Substitutions in a nanobody directed at a GatB/Yqey family protein

The target was a GatB/Yqey family protein from Katanobacteria, possibly a single domain of it.

Target sequence: MTVAQIKLKLYEAQKGRDALRVSVLRYLLAAINNAEIAFRTQGKMLGAADVESIIEKQIEQRVDSIQSYKAGNRQDLVDNEAAEMRILKELLDDAQ

Starting nanobody, numbered sequentially along the chain: QVQLVESGGGSVQAGGSLRLSCAASGNTSSIRRYGWFRQAPGKEREGVAALATAAGHTYYADSVKGRFTVSLDNAKNTVYLQMNSLKPEDTALYYCAATDDRDYFRRLDESEYDYWGQGTQVTVSA

Modelled complex:
């Protein structure tokens, strides 16, 4: 999965008025940009495998949040996190 | 604290199959990723396969893609490496590894793994 591919998906989500997908993809691109800066200071280039690791990490964050919201009986928040996690899983599946 | 114990190694002829097991014990619910690594005589240890526990996503070295499969049995806290179509070049000491680190990392980089098993020997004869 390349940054260019993710930017194209963001553009398509904006045209389709998919607000949740736009939000998820913008947050993901910000995390990738931060990682790219960190890699550059180490003399490294961010690759497709690194992008997949960032997506995986964001999925892990949603899994943790879902567990917390379930414990608090907040199914509305569980549903929101699950929808965001599904978007991230689709990206990871597409990268395969 | 996590402990890892590999098993299932042995000798097999080229073209054969083996299934390695890695039993995890201790604070296994905190494990974010499992990895399989191998070290052939005179070579550096290299990553073979990895599995992210939350996403279920798997990653493989190019040299083993299509031949090896990593899987996890959560009920048994056991990670498997199914090795098919084995080649003499697959001969090595195979290690199970794990990490509970929340930070992202490169999945086949051994420096990203904190817990290690003792290794199990796989020998593939021509």
């Amino acid at each position: 999965m390349t940054v260019a591919q993710i930017k194209l998906k963001l553009y398509e989500a904006q045209k389709g008025r998919d607000a949740l997908r736009v939000s998820v993809l913008r947050y993901l691109l910000a995390a990738i940009n931060n990682a790219e800066i960190a890699f550059r200071t180490q003399g490294k280039m961010l690759g497709a495998a690194d992008v997949e690791s960032i997506i995986e990490k964001q999925i892990e964050q949603r899994v943790d949040s879902i567990q917390s919201y379930k414990a608090g009986n907040r199914q509305d928040l569980v549903d929101n996190e699950a929808a965001e996690m599904r978007i991230l899983k689709e990206l990871l599946d597409d990268a395969q | 604290q996590v402990q890892l114990v590999e098993s299932g190694g042995g000798s097999v002829q080229a073209g054969g199959s083996l299934r390695l097991s890695c039993a995890a014990s201790g604070n296994t619910s905190s494990i974010r990723r499992y990895g399989w690594f191998r070290q052939a005589p005179g070579k550096e240890r290299e990553g073979v396969a990895a599995l992210a526990t939350a996403a279920g996503h798997t990653y493989y070295a190019d040299s083993v893609k299509g031949r090896f499969t990593v899987s996890l049995d959560n009920a048994k806290n056991t990670v498997y490496l199914q090795m098919n179509s084995l080649k003499p070049e697959d001969t090595a000491l195979y290690y199970c590894a794990a990490t509970d680190d929340r930070d992202y990392f490169r999945r086949l980089d051994e420096s990203e793994y904190d817990y290690w098993g003792q290794g199990t020997q796989v020998t593939v004869s021509a």

All structures and effects on binding described here were computed, and none was measured.

1. With Y104Q in the binder's CDR3, predicted binding deteriorated relative to the parent, the best design so far and here the starting nanobody. The substitution exchanged an aromatic ring for a flexible amide. Neither molecule could be placed on the target with confidence, so the decline could not be traced to a contact.

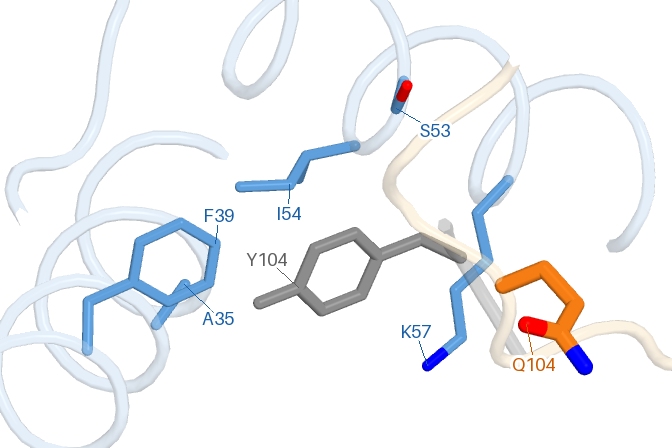
Y104Q with target residues A35, F39, S53, I54 and K57, showing the old side chain in gray, the new one in orange and the target's residues in blue. Dashes in these pictures mark polar contacts in a single prediction; some don't hold up in repeat predictions, and the text doesn't count them.

2. With R32V + Y59L + Y104H installed, the nanobody was predicted to be an inferior binder. These substitutions removed a charge from CDR1 and replaced a tyrosine in each of CDR2 and CDR3. The binding mode remained uncertain, and their separate effects were unresolved.

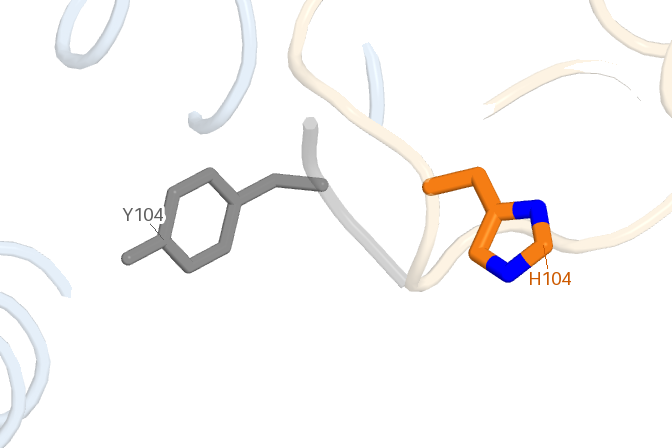
Y104H, with the old binder laid onto the new pose and no target residue near enough to draw.

3. The R32V substitution alone was judged inconsequential for predicted binding. Trading this CDR1 arginine for a small, branched hydrophobic residue still gave no reliable pose. The result suggested that the previous decline had involved one or both tyrosine replacements.

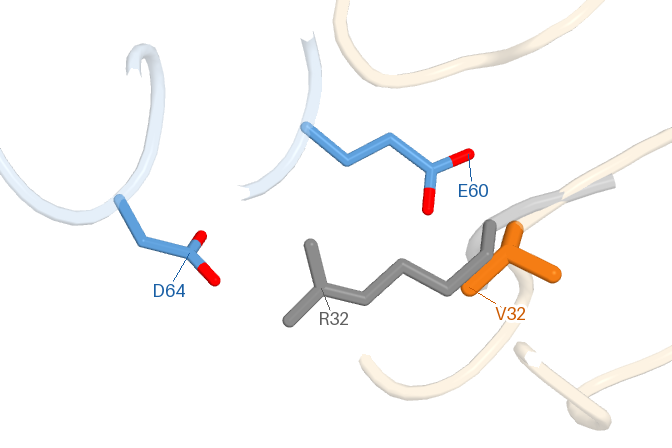
R32V with target residues E60 and D64.

4. Predicted binding after R107Y was worse than that of the parent. A bulky, neutral ring replaced a long, positively charged side chain in CDR3, but there were no dependable contacts to explain the loss.

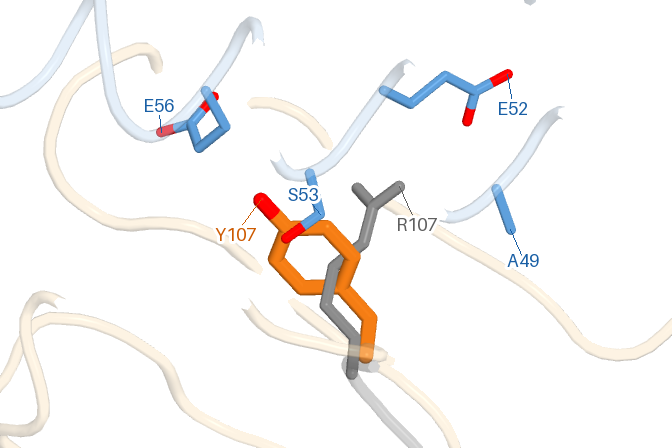
R107Y with target residues A49, E52, S53 and E56.

5. As far as modelled binding went, A52P + A54F + Y59W was detrimental. The variant put a backbone-constraining proline and two larger aromatic side chains into CDR2. Its position on the target was unresolved, and no single substitution could be held responsible.

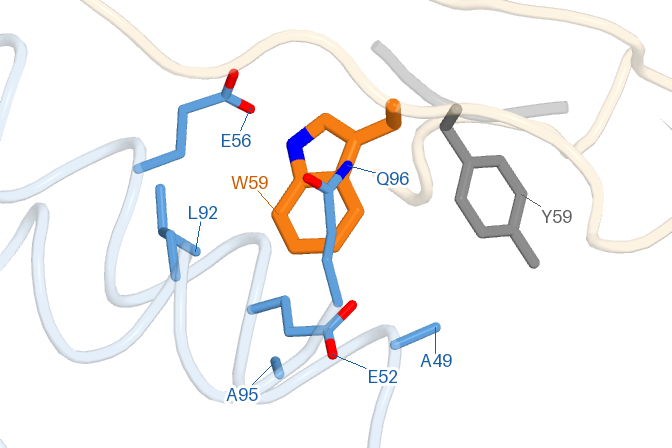
Y59W with target residues A49, E52, E56, L92, A95 and Q96.

6. Compared with the parent, the R33I + F105Y + R107P variant ranked lower for predicted binding. It lost one arginine from CDR1 and another from CDR3, while CDR3 gained a hydroxyl group and a proline. No credible binding mode emerged to show which change mattered.

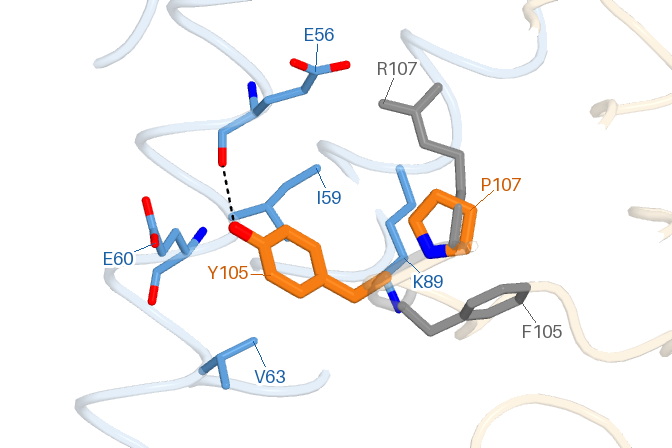
F105Y + R107P with target residues E56, I59, E60, V63 and K89, the old binder laid onto the new pose.

7. With S29F + H57Y + R106E, computed binding deteriorated. Larger aromatic residues entered CDR1 and CDR2, and one charge in CDR3 was reversed. The pose was again too uncertain to interpret, and the starting nanobody remained the parent.

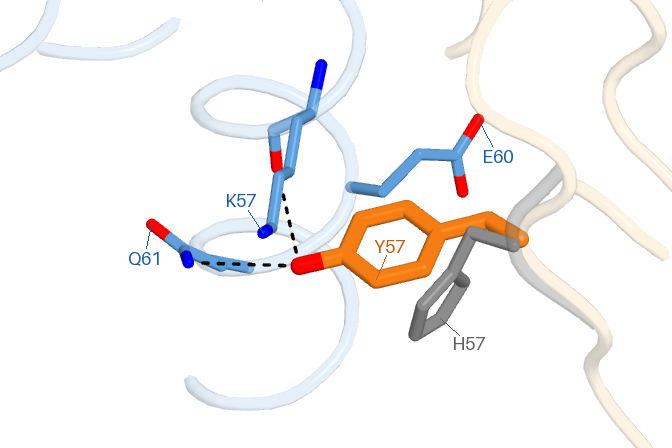
H57Y with target residues K57, E60 and Q61, the old binder laid onto the new pose.

8. With Y59W + R107Q installed, the nanobody was predicted to be a superior binder, and this variant became the parent. A confident pose appeared for the first time. In CDR2, the binder's W59 lay against the target's helical residues A49, E52, S53 and E56 and formed a hydrogen bond to the backbone of A49. In CDR3, Q107 formed a hydrogen bond to the target's S53. Tryptophan offers both a broad face and a hydrogen-bond donor, which plausibly suited this stretch of helix, while glutamine could reach the serine without bringing a charge. Neither substitution was tested alone, and Y59W had also been present in the poorer variant 5, so the gain was assigned to the pair.

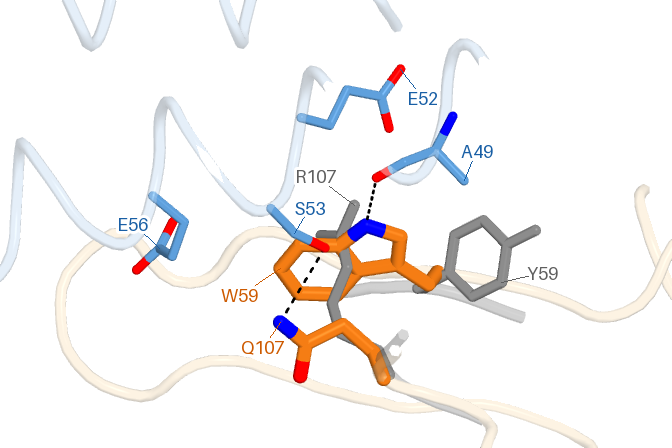
Y59W + R107Q with target residues A49, E52, S53 and E56.

9. The A55N + R102Y variant was judged strongly detrimental to predicted binding. In the parent, A55 of CDR2 had rested against the target's I59 and made a backbone hydrogen bond to its E56, while R102 of CDR3 had formed a salt bridge with the target's D64. The variant had no reliable pose. Tyrosine could not reproduce the charge pair, and asparagine may have crowded a close approach to the helix, but either change or both could have caused the loss.

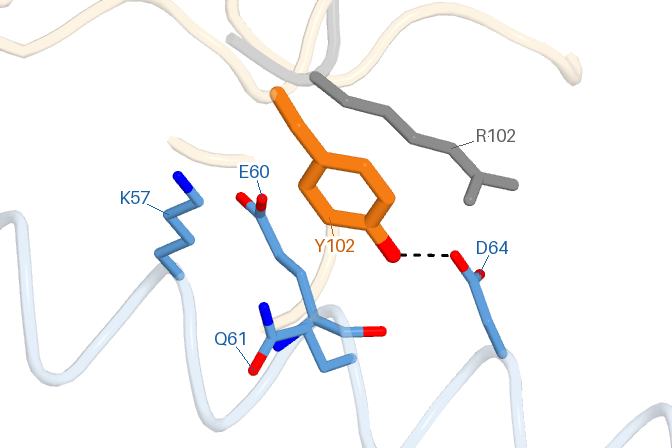
R102Y with target residues K57, E60, Q61 and D64.

10. Predicted binding after H57R was far worse than that of the parent. The histidine in CDR2 had formed hydrogen bonds to the target's E52 and Q96 and fitted against both of them and L92. With arginine, the pose became uncertain. Although a positive charge might have been expected to suit the glutamate, the site apparently depended more on the shape and hydrogen-bonding geometry of the compact ring.

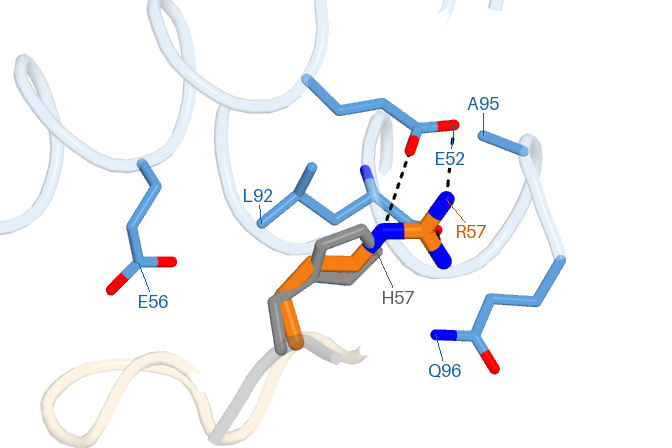
H57R with target residues E52, E56, L92, A95 and Q96.

11. As far as modelled binding went, R106M was detrimental. The parent's arginine in CDR3 had formed a salt bridge with the target's D50, which the nonpolar methionine could not do. The variant also lacked a trustworthy pose, leaving open whether the missing charge or the methionine itself was responsible.

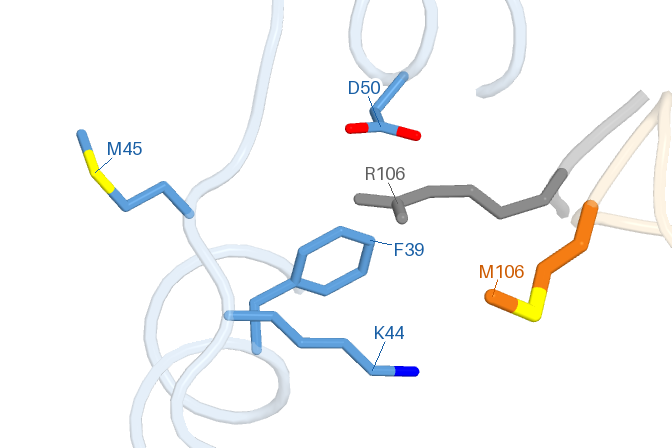
R106M with target residues F39, K44, M45 and D50.

12. Compared with the parent, the R106Q variant ranked about equally for predicted binding. Glutamine also gave up the salt bridge and only grazed the target's F39 and D50, while the binder's neighbouring F105 gained contact with the target's A35. The charge pair therefore seemed dispensable, and its loss alone was unlikely to explain the methionine result. The parent kept R106.

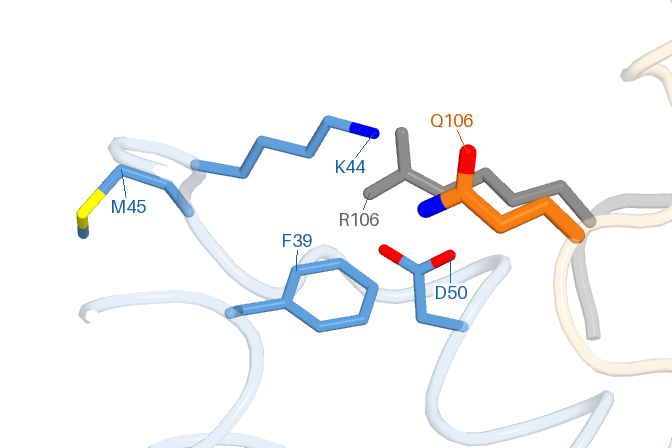
R106Q with target residues F39, K44, M45 and D50.

13. With A55S, computed binding improved greatly, and the substitution was carried forward. Serine preserved the backbone hydrogen bond from this CDR2 position to the target's E56 and added a second through its side chain. Its packing against the target's I59 was lost, as was that of the binder's A54 against the target's E60. A hydroxyl group can engage a nearby glutamate with very little added bulk, and this bond probably outweighed the lost contacts.

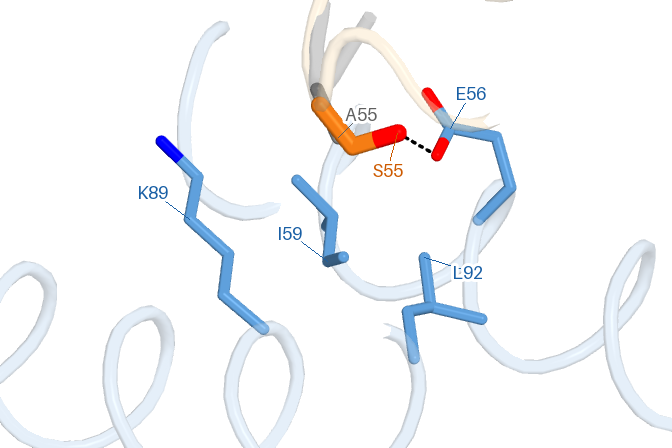
A55S with target residues E56, I59, K89 and L92.

14. With A54I + T58A + D103N installed, the nanobody was predicted to be a superior binder, and all three substitutions were retained. In CDR2, A54 had only brushed the target's E56, I59, E60, V63 and K89, whereas the larger isoleucine sat against E60. The binder's T58 had been in marginal contact with the target's Q96, and alanine made no lasting contact. In CDR3, D103N gave up a salt bridge to the target's K57 and likewise left no stable contact.

The binder's arginines also changed partners. R102 gained a backbone hydrogen bond to the target's K57, along with packing and a salt bridge at the target's E60. R32 lost its packing on E60 and its salt bridge to the target's D64, and R33 lost its salt bridge to E60. Removing the aspartate's charge may have eased the approach of CDR3 to this acidic surface, but no substitution was isolated.

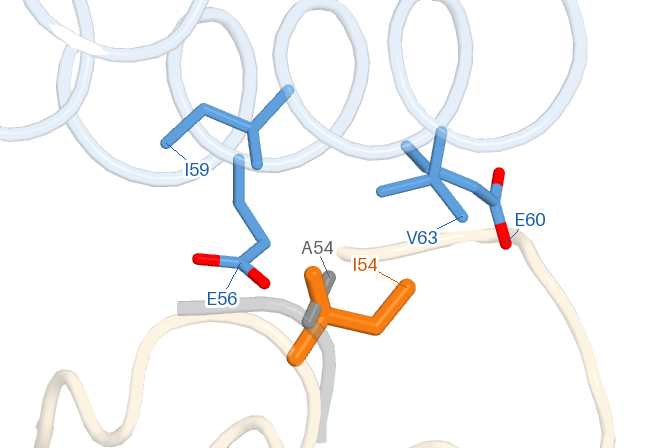
A54I with target residues E56, I59, E60 and V63.

15. The H57R + R102H + Y104F variant was judged strongly detrimental to predicted binding. In the parent, H57 had formed a hydrogen bond to the target's E52 and contacted L92, and R102 had made salt bridges to the target's E60 and D64. The binder's Y104 had stretched along the target's S53, E56, K57 and E60, with a backbone hydrogen bond to S53 and a side-chain bond to E60. No confident pose survived. Histidine is shorter than arginine and mostly neutral, and phenylalanine lacks the tyrosine hydroxyl, so both could have weakened the hold on E60. However, H57R alone had caused a large decline in an earlier parent and might have sufficed here.

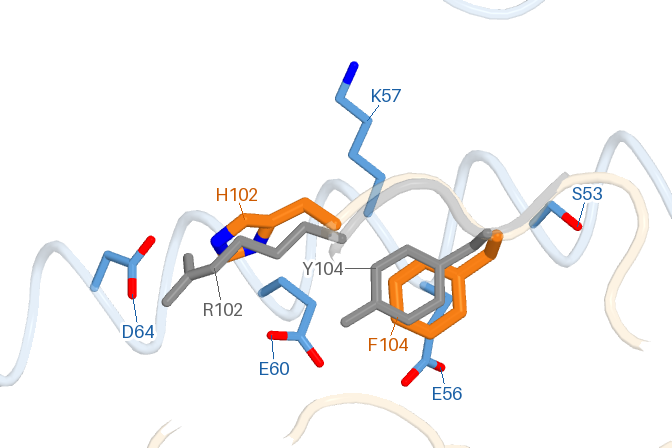
R102H + Y104F with target residues S53, E56, K57, E60 and D64.

16. Predicted binding after R106G was better than that of the parent, and the glycine was kept. By this stage the CDR3 arginine had no persistent contact with the target, and glycine made none either. The changes lay elsewhere. The binder's Q107 gained packing against the target's A49 and a hydrogen bond to its backbone, while the binder's W59 gained a hydrogen bond to the target's E52 and lost its packing against E56. Glycine may have let the loop settle more closely, an indirect effect consistent with the earlier indication that the arginine's charge was dispensable.

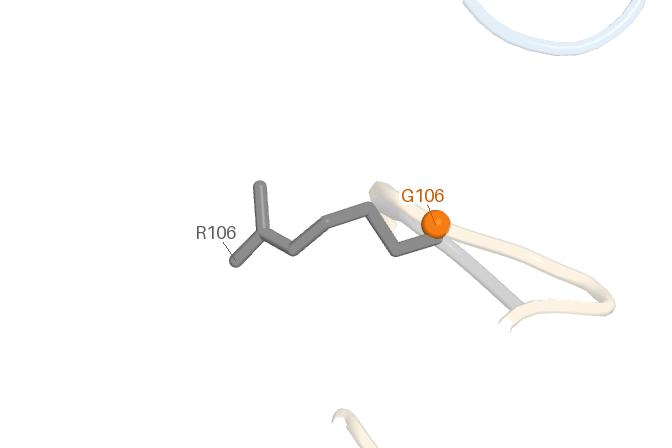
R106G, with no target residue near enough to draw.

17. As far as modelled binding went, Y104S was strongly detrimental. The tyrosine had covered the target's S53, E56, K57 and E60 and formed hydrogen bonds to S53 and E60, whereas serine made no sustained contact. The binder's R102 also lost its backbone bond to K57 and its packing on E60, and its Q107 lost a hydrogen bond to the target's D50. A hydroxyl group without the ring's reach and surface was apparently insufficient, and the wider losses suggested that Y104 helped to position CDR3.

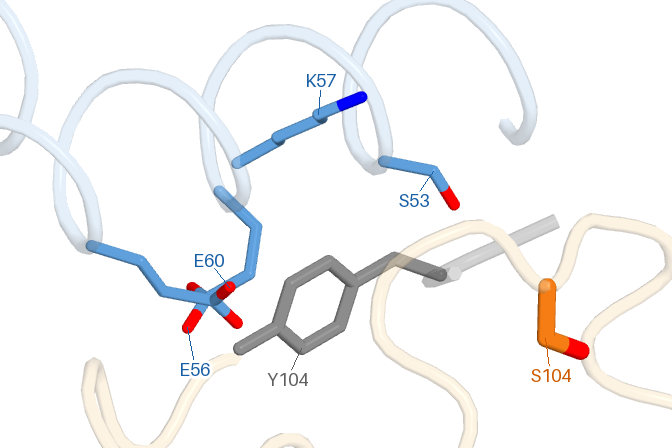
Y104S with target residues S53, E56, K57 and E60.

The best design was variant 16, which carried A54I + A55S + T58A + Y59W + D103N + R106G + R107Q. It had a confidently modelled interface and was predicted to bind far better than the starting nanobody.

Final sequence: QVQLVESGGGSVQAGGSLRLSCAASGNTSSIRRYGWFRQAPGKEREGVAALATISGHAWYADSVKGRFTVSLDNAKNTVYLQMNSLKPEDTALYYCAATDDRNYFGQLDESEYDYWGQGTQVTVSA

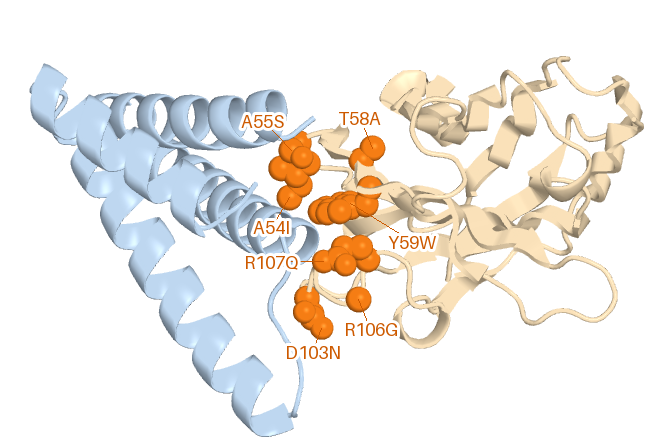
The whole final complex, with the target in pale blue, the binder in pale orange and the side chains that differ from the start as orange spheres.

Overall, the predictions favoured a binder that covered the target's largely acidic helical surface from A49 to D64 with ring side chains and well-placed hydrogen bonds. In CDR3, they favoured tyrosine at position 104, lying across the target's S53, E56, K57 and E60, and arginine at 102, pairing with its E60 and D64. Glutamine at 107 bonded to the target's A49, D50 and S53, beside a flexible glycine at 106. In CDR2, they favoured a small hydroxyl-bearing residue at 55 for the target's E56, histidine at 57 against its E52, L92 and Q96, and tryptophan at 59 over its A49, E52 and S53.

Further contacts came from the binder's F105 against the target's F39, D50, S53 and I54, the binder's A52 against the target's E56, and the binder's I54 and R32 at the target's E60. The individual value of these contacts was not established, and the evidence for binder positions 59, 102 and 107 rested mainly on combined substitutions.

The predictions disfavoured replacing the binder's Y104 with serine or glutamine, lengthening H57 to arginine, and placing methionine at 106 or tyrosine at 107. Positive charge alone was a poor guide on this acidic surface, since two CDR3 arginines were replaced as predicted binding improved.